The starting design is an antibody Fv that sits against strands and loops of a CcdB family protein from Sphingomonas sp. Every structure and outcome here is computed, and none comes from a binding experiment.

Target: MAQFDAVKLRSGEFVVVLQSDLVDYLPTRLVAPLVPIDEAPSKVDRLNPIVTIDGRQYLIAVHLAATVPARQIGPTEMMLRDYDFMIKAALDILISGF

Starting design: VH: QVQLVQSGAEVKKPGSSVKVSCKASGYTFTMYQIHWVRQAPGQGLEWMGWIRPSDGKTQYNEKFKGRVTITADKSTSTAYMELSSLRSEDTAVYYCARSLSGLYYWGQGTTVTVSS VL: DIQMTQSPSSLSASVGDRVTITCKASQNDDIWVAWYQQKPGKAPKSLISSTSTLQSGVPSRFSGSGSGTDFTLTISSLQPEDFATYFCQQDYDHLYTFGQGTKVEIK

Folding the sequences together gives this model.
Amino acid sequence: MAQFDAVKLRSGEFVVVLQSDLVDYLPTRLVAPLVPIDEAPSKVDRLNPIVTIDGRQYLIAVHLAATVPARQIGPTEMMLRDYDFMIKAALDILISGF
Amino acid sequence: QVQLVQSGAEVKKPGSSVKVSCKASGYTFTMYQIHWVRQAPGQGLEWMGWIRPSDGKTQYNEKFKGRVTITADKSTSTAYMELSSLRSEDTAVYYCARSLSGLYYWGQGTTVTVSS
Amino acid sequence: DIQMTQSPSSLSASVGDRVTITCKASQNDDIWVAWYQQKPGKAPKSLISSTSTLQSGVPSRFSGSGSGTDFTLTISSLQPEDFATYFCQQDYDHLYTFGQGTKVEIK
């Protein structure tokens, strides 16, 4: 499991790991929901990057970021590292306003 | 449609090396790990290792560490598995497979025969 | 290393039977398990990921369950096409060990 991996929680929900690999020894992980666009709220702004995975669109709900215990994180489903600048830009908006 | 197409069958002498290719198509190559799994005749599945194509990071089964090298070429969407110092017990079908939660997509397999 | 021990190693069953295959991890009760079906001369087919998630295109008669070190694949009503060898696999973190396999044969 690495930063920007899409993982399934034990609850069955999909999330993207925002936590840096440098602090992967912590017992918690900062994550944001990964939701198919057709099941997401209609709000698309700079806080909600849209990524394409195998021809289907997903929204990353950065504004709903939360911390989960590391042991609740299941196997990596896919790696979204190529979207790192897009996801970081959304985090910058949430944390810094720009 | 996701496809993993492997190189053809090989016959090798003990002590030599083999390099099997696995060409991926139908998906974004850097989004998924490629795993290598082998199966000796009449035996079970044996995980050999994986590669993360985005940065080349690998993890190997300790049984094969020192003899196996897994690589990936992002420009051709191709993964490679090289096994050195071959022995007769390395005779097996070698598979590549994709997915991080369950290996859902499999190559057709590459038969490697090691005989003197 | 975590060892995955399947039981039984083989079984004989009739069409329509309920079949249960177990897989036991040697340690680490926070693992996730995948299940595969393999027919002779074919690559393995993924049935279950993440312990209980049915893979796309897999019939609903297959189900997975378990927690801790004990995991189960169940076939609720065996069909002629289900005679095959079944493997469990630990697929969490960096360990991907397969069980030894369970051969399901026609009675």

Numbering runs sequentially along each chain, without an antibody scheme. Heavy-chain M31 pairs its backbone with target M79, while heavy-chain T30, Y32 and S101 hydrogen-bond to target D82, D54 and E77, respectively. Light-chain W32 lies against target R10, G74 and P75. A script picks substitutions, and each candidate is compared with the working design, the best so far.

## Candidate 1

Q: Heavy-chain R98 has no steady target contact, and light-chain S50 grazes target P75 and E77. What does R98Y/S50P do?

A: It ranks far worse, with no reliable pose. Proline may distort its loop, or the arginine may support the antibody's own structure, but the effects cannot be separated.

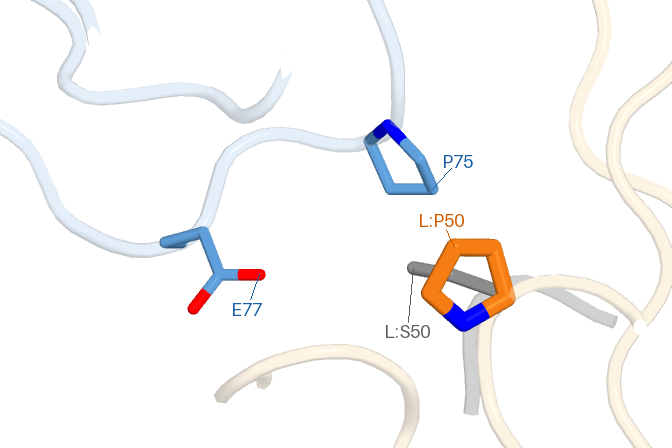
Light-chain S50P beside target P75 and E77, with the old side chain gray, the new one orange and the target's residues blue. Each close-up shows one of several predicted models, with close polar atoms joined by dashes; the text goes by what most predictions agree on, which may be fewer bonds.

## Candidate 2

Q: Heavy-chain Y27 brushes target D54, and light-chain Y92 brushes target I73. How does Y27N/Y92H fare?

A: The calculation strongly disfavors it and cannot place the antibody confidently. Such faint contacts do not explain the drop, though either ring might help shape its loop.

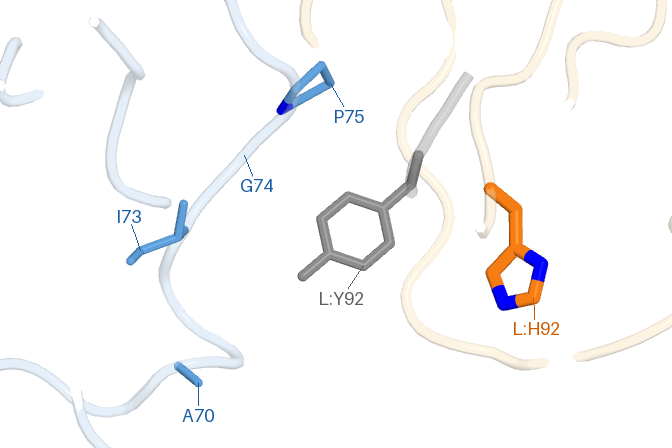
Light-chain Y92H with target A70, I73, G74 and P75.

## Candidate 3

Q: Heavy-chain T30 hydrogen-bonds to target D82, while heavy-chain Y32 bonds to target D54 and rests on M78. What about T30I/Y32F?

A: It ranks far worse, and the pose becomes uncertain. Both substitutions remove a hydroxyl, suggesting that at least one of these hydrogen bonds matters.

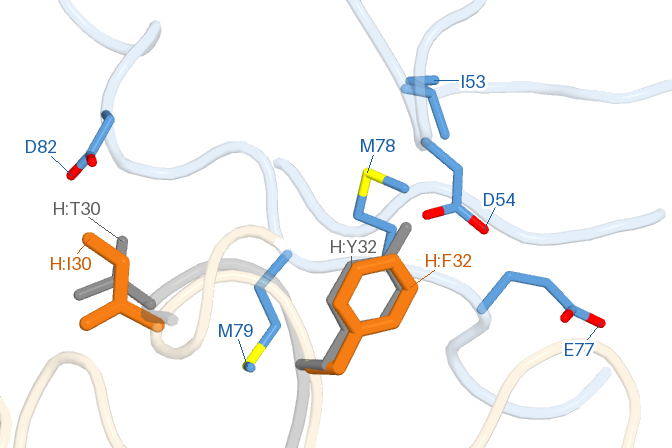
Heavy-chain T30I/Y32F with target D54, M78 and D82.

## Candidate 4

Q: Heavy-chain P53 makes no lasting target contact, and heavy-chain L100 leans on target T76 and E77. What follows from P53T/L100R?

A: It ranks better and becomes the working design. T53 grazes target M79, R100 grazes target E77, and light-chain W32 gains contact with target L9. A positive charge may suit this acidic neighborhood, although neither substitution is tested alone.

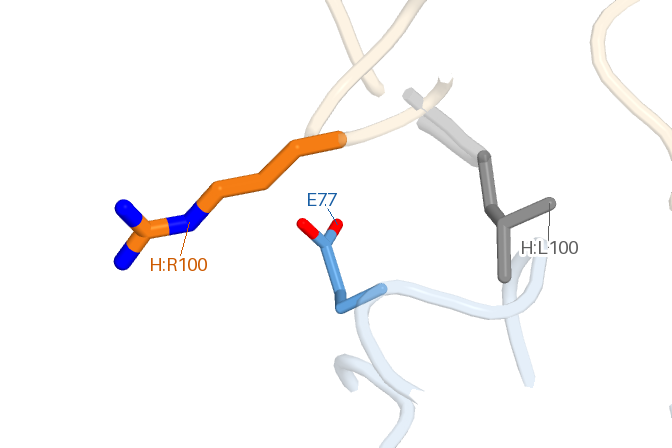
Heavy-chain L100R near target E77, with the old binder overlaid on the new pose.

## Candidate 5

Q: Heavy-chain Y32 hydrogen-bonds to target D54 and packs against D54, E77 and M78. How does Y32H compare?

A: The modelled interaction gets weaker. Histidine keeps target M78 but bonds to the E77 backbone instead of D54, and heavy-chain M31 loses target Y83. The shorter side chain probably cannot reach the aspartate.

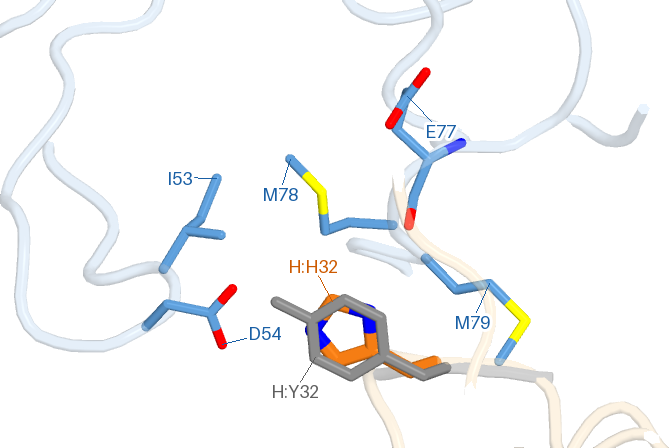
Heavy-chain Y32H with target D54, E77 and M78.

## Candidate 6

Q: Light-chain W32 covers target L9, R10, I73, G74 and P75, hydrogen-bonding to the I73 backbone. What does W32Y do?

A: It is expected to hurt. Tyrosine retains target R10, G74 and P75 but loses L9 and I73, including the hydrogen bond. This patch seems to suit the broader indole ring.

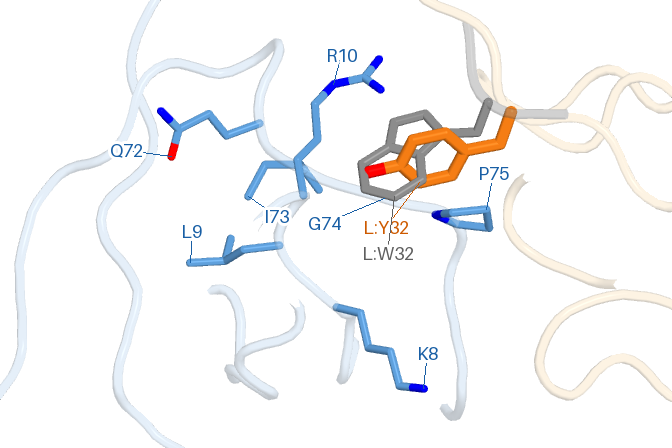
Light-chain W32Y with target L9, R10 and I73 through P75.

## Candidate 7

Q: Light-chain W32 spans that same patch, while light-chain D93 skims target M1. How does W32I/D93N rank?

A: Far worse, with no dependable pose. Given the tyrosine result, losing tryptophan is the likelier cause, though D93N may contribute.

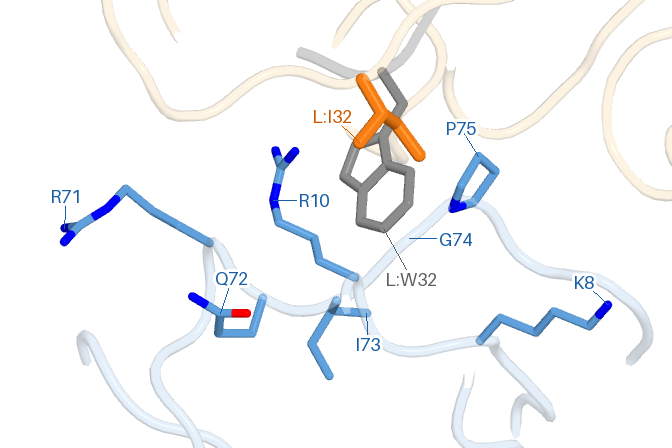
Light-chain W32I with target R10 and I73 through P75.

## Candidate 8

Q: Heavy-chain T28 lightly touches target D54, and light-chain Y92 now has no steady target partner. What about T28Y/Y92V?

A: The calculation disfavors it. Y28 finds no stable contact, V92 just reaches target P75, and heavy-chain Y32 loses its packing against target D54. That indirect loss may be part of the cost.

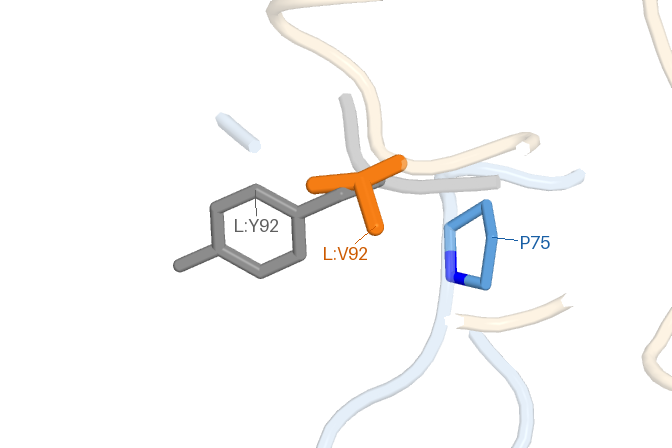
Light-chain Y92V beside target P75.

## Candidate 9

Q: Heavy-chain T53 grazes target M79. What happens with T53G?

A: The ranking is about level, so threonine stays. Glycine still grazes target M79. Heavy-chain R100 gains a salt bridge to target E77 and packing against M78, and light-chain Y92 meets target G74. Added loop flexibility might offset these gains.

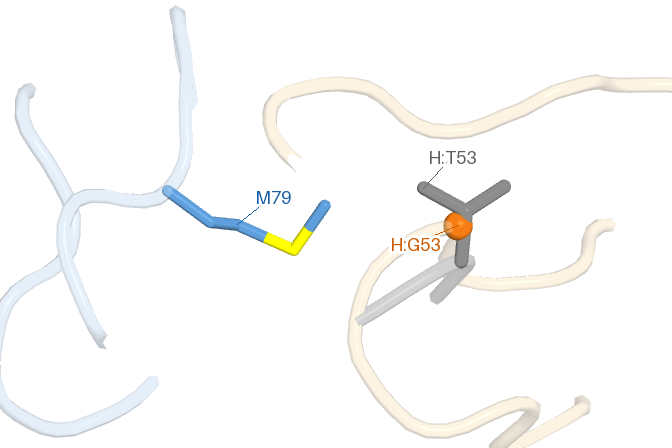
Heavy-chain T53G beside target M79.

## Candidate 10

Q: Light-chain T53 is in faint contact with target K8. What does T53A change?

A: The candidate ranks about the same and is not kept. Alanine has no steady contact, suggesting that this one contributes little.

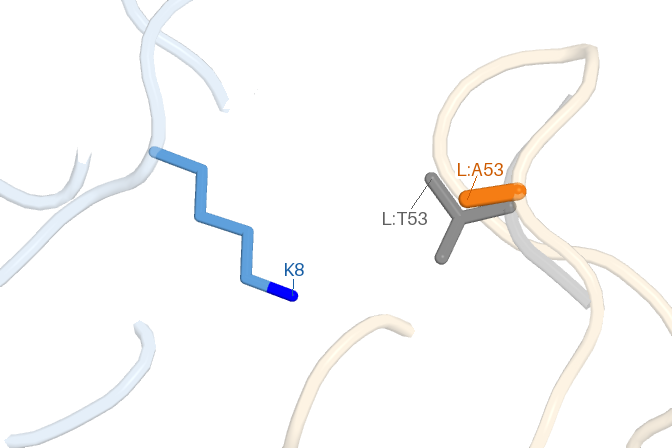
Light-chain T53A with target K8.

## Candidate 11

Q: Heavy-chain D55 forms a salt bridge with target R81. How does D55S fare?

A: The modelled interaction gets much stronger, making this the working design. Serine has no steady target contact, but heavy-chain R52 gains a salt bridge with target D5. The old aspartate may have competed for that arginine or been repelled by the target's acidic residues.

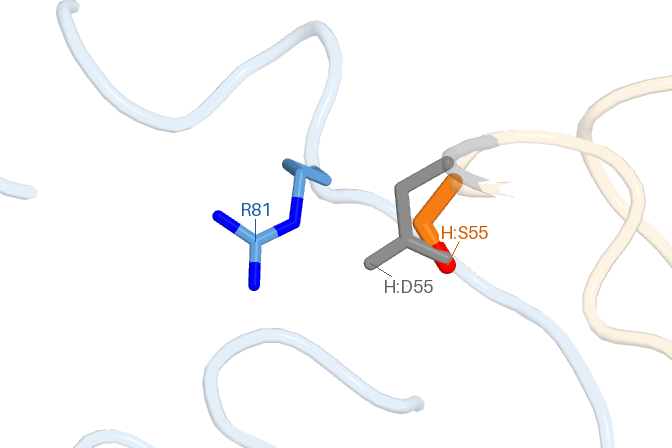
Heavy-chain D55S with target R81.

## Candidate 12

Q: Heavy-chain T30 now only brushes target M79 and D82. What does T30H do?

A: The ranking hardly moves, and threonine remains. Histidine packs against target D82 and hydrogen-bonds to it, so either polar side chain appears acceptable.

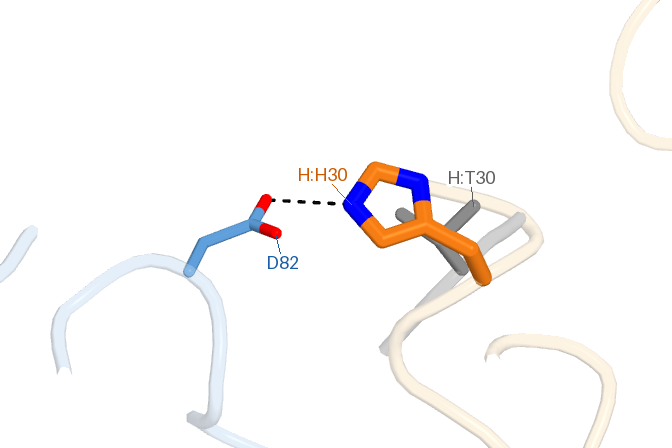
Heavy-chain T30H beside target D82.

## Candidate 13

Q: Heavy-chain Y32 bonds to target D54 and packs against it and M78. Heavy-chain R100 skims target D54, Y58, E77 and M78. What about Y32M/R100H?

A: It ranks worse. M32 keeps only target M78, and H100 grazes target E77 and M78. Light-chain W32 gains target K8, while light-chain D30 loses target R71. Losing the tyrosine's hydrogen bond is again a plausible cause, alongside the reduced positive charge.

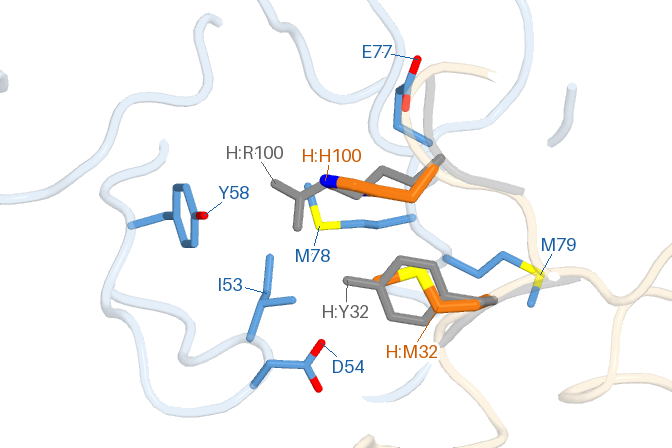
Heavy-chain Y32M/R100H with target D54, Y58, E77 and M78.

## Candidate 14

Q: Heavy-chain S54 just reaches target M79, and light-chain D91 rests on target P75. What comes of S54D/D91L?

A: The pair is favored by the calculation and joins the working design. Heavy-chain D54 packs against target M79 and light-chain L91 against target P75, although light-chain D30 loses its backbone hydrogen bond to target R10. Leucine plausibly suits the nonpolar proline ring better than aspartate, but either substitution could be responsible.

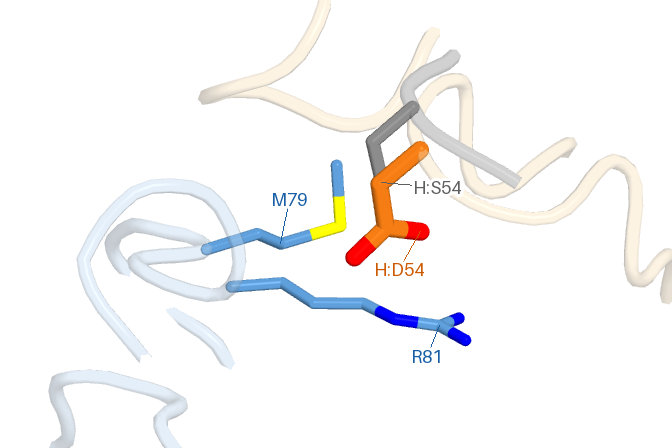
Heavy-chain S54D with target M79 and R81.

## Candidate 15

Q: Light-chain T51 lacks a steady target contact, and light-chain H94 brushes target M1. How does T51N/H94Y compare?

A: It ranks about equally and is set aside. N51 grazes target R10 and Y94 settles against target M1, contacts that apparently add little.

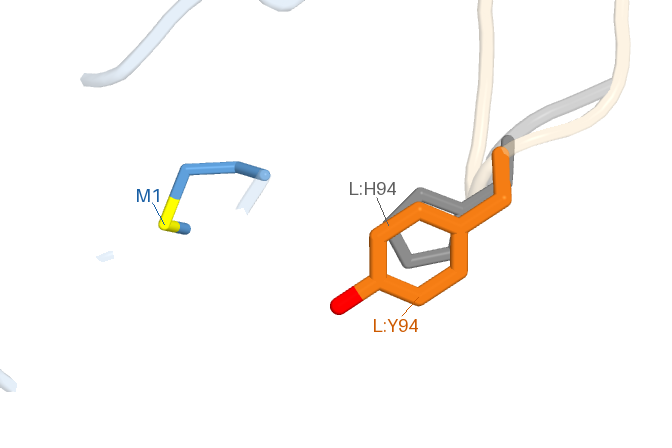
Light-chain H94Y beside target M1.

## Candidate 16

Q: Heavy-chain S101 hydrogen-bonds to target E77 through both backbone and side chain. Light-chain W32 covers target R10, I73, G74 and P75. What does S101Y/W32Q do?

A: It is expected to hurt, so the working design stands. Y101 keeps only the backbone bond, and Q32 has no lasting contact. Light-chain Y96 gains target P75, but light-chain D30 loses target R71 and light-chain I31 loses its backbone bond to target R10. Both substitutions may contribute, with the earlier W32Y result pointing to the lost tryptophan.

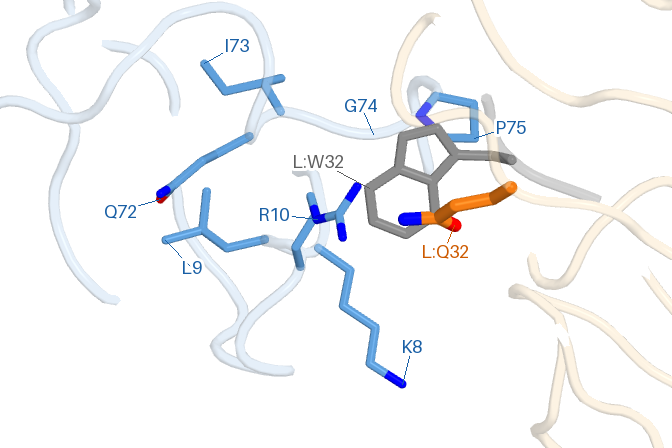
Light-chain W32Q with target R10 and I73 through P75.

## What the predictions favor

The best design is candidate 14, carrying heavy-chain P53T/S54D/D55S/L100R and light-chain D91L. It ranks far better than the start, and its interface is predicted with confidence.

Final design: VH: QVQLVQSGAEVKKPGSSVKVSCKASGYTFTMYQIHWVRQAPGQGLEWMGWIRTDSGKTQYNEKFKGRVTITADKSTSTAYMELSSLRSEDTAVYYCARSRSGLYYWGQGTTVTVSS VL: DIQMTQSPSSLSASVGDRVTITCKASQNDDIWVAWYQQKPGKAPKSLISSTSTLQSGVPSRFSGSGSGTDFTLTISSLQPEDFATYFCQQLYDHLYTFGQGTKVEIK

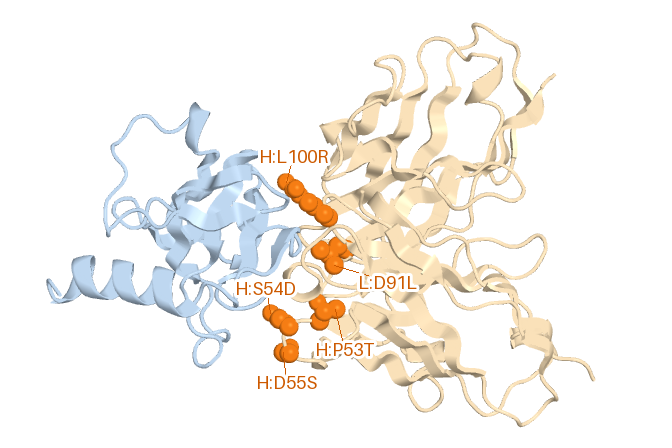
The final complex, with the target pale blue, the binder pale orange and side chains that differ from the start as orange spheres.

The predictions favor two aromatic anchors: tryptophan at light-chain 32, spanning target R10 and I73 through P75, and tyrosine at heavy-chain 32, reaching target D54 while resting on M78. Every candidate that replaces either ranks lower.

Around them, the favored model pairs the backbone of heavy-chain M31 with target M79 and offers hydrogen-bond donors at heavy-chain 30 and 101 to target D82 and E77. Serine is strongly preferred to aspartate at heavy-chain 55, with heavy-chain R52 bridging to target D5. Threonine, aspartate and arginine at heavy-chain 53, 54 and 100, and leucine at light-chain 91, are supported only as members of pairs.

The calculations argue against shrinking either anchor, stripping the hydroxyls from heavy-chain 30 and 32 together, or assuming that residues with little target contact are free to change. They also give no reason to chase contacts for their own sake: several new ones leave the ranking unchanged, while giving up the salt bridge to target R81 accompanies a large predicted gain.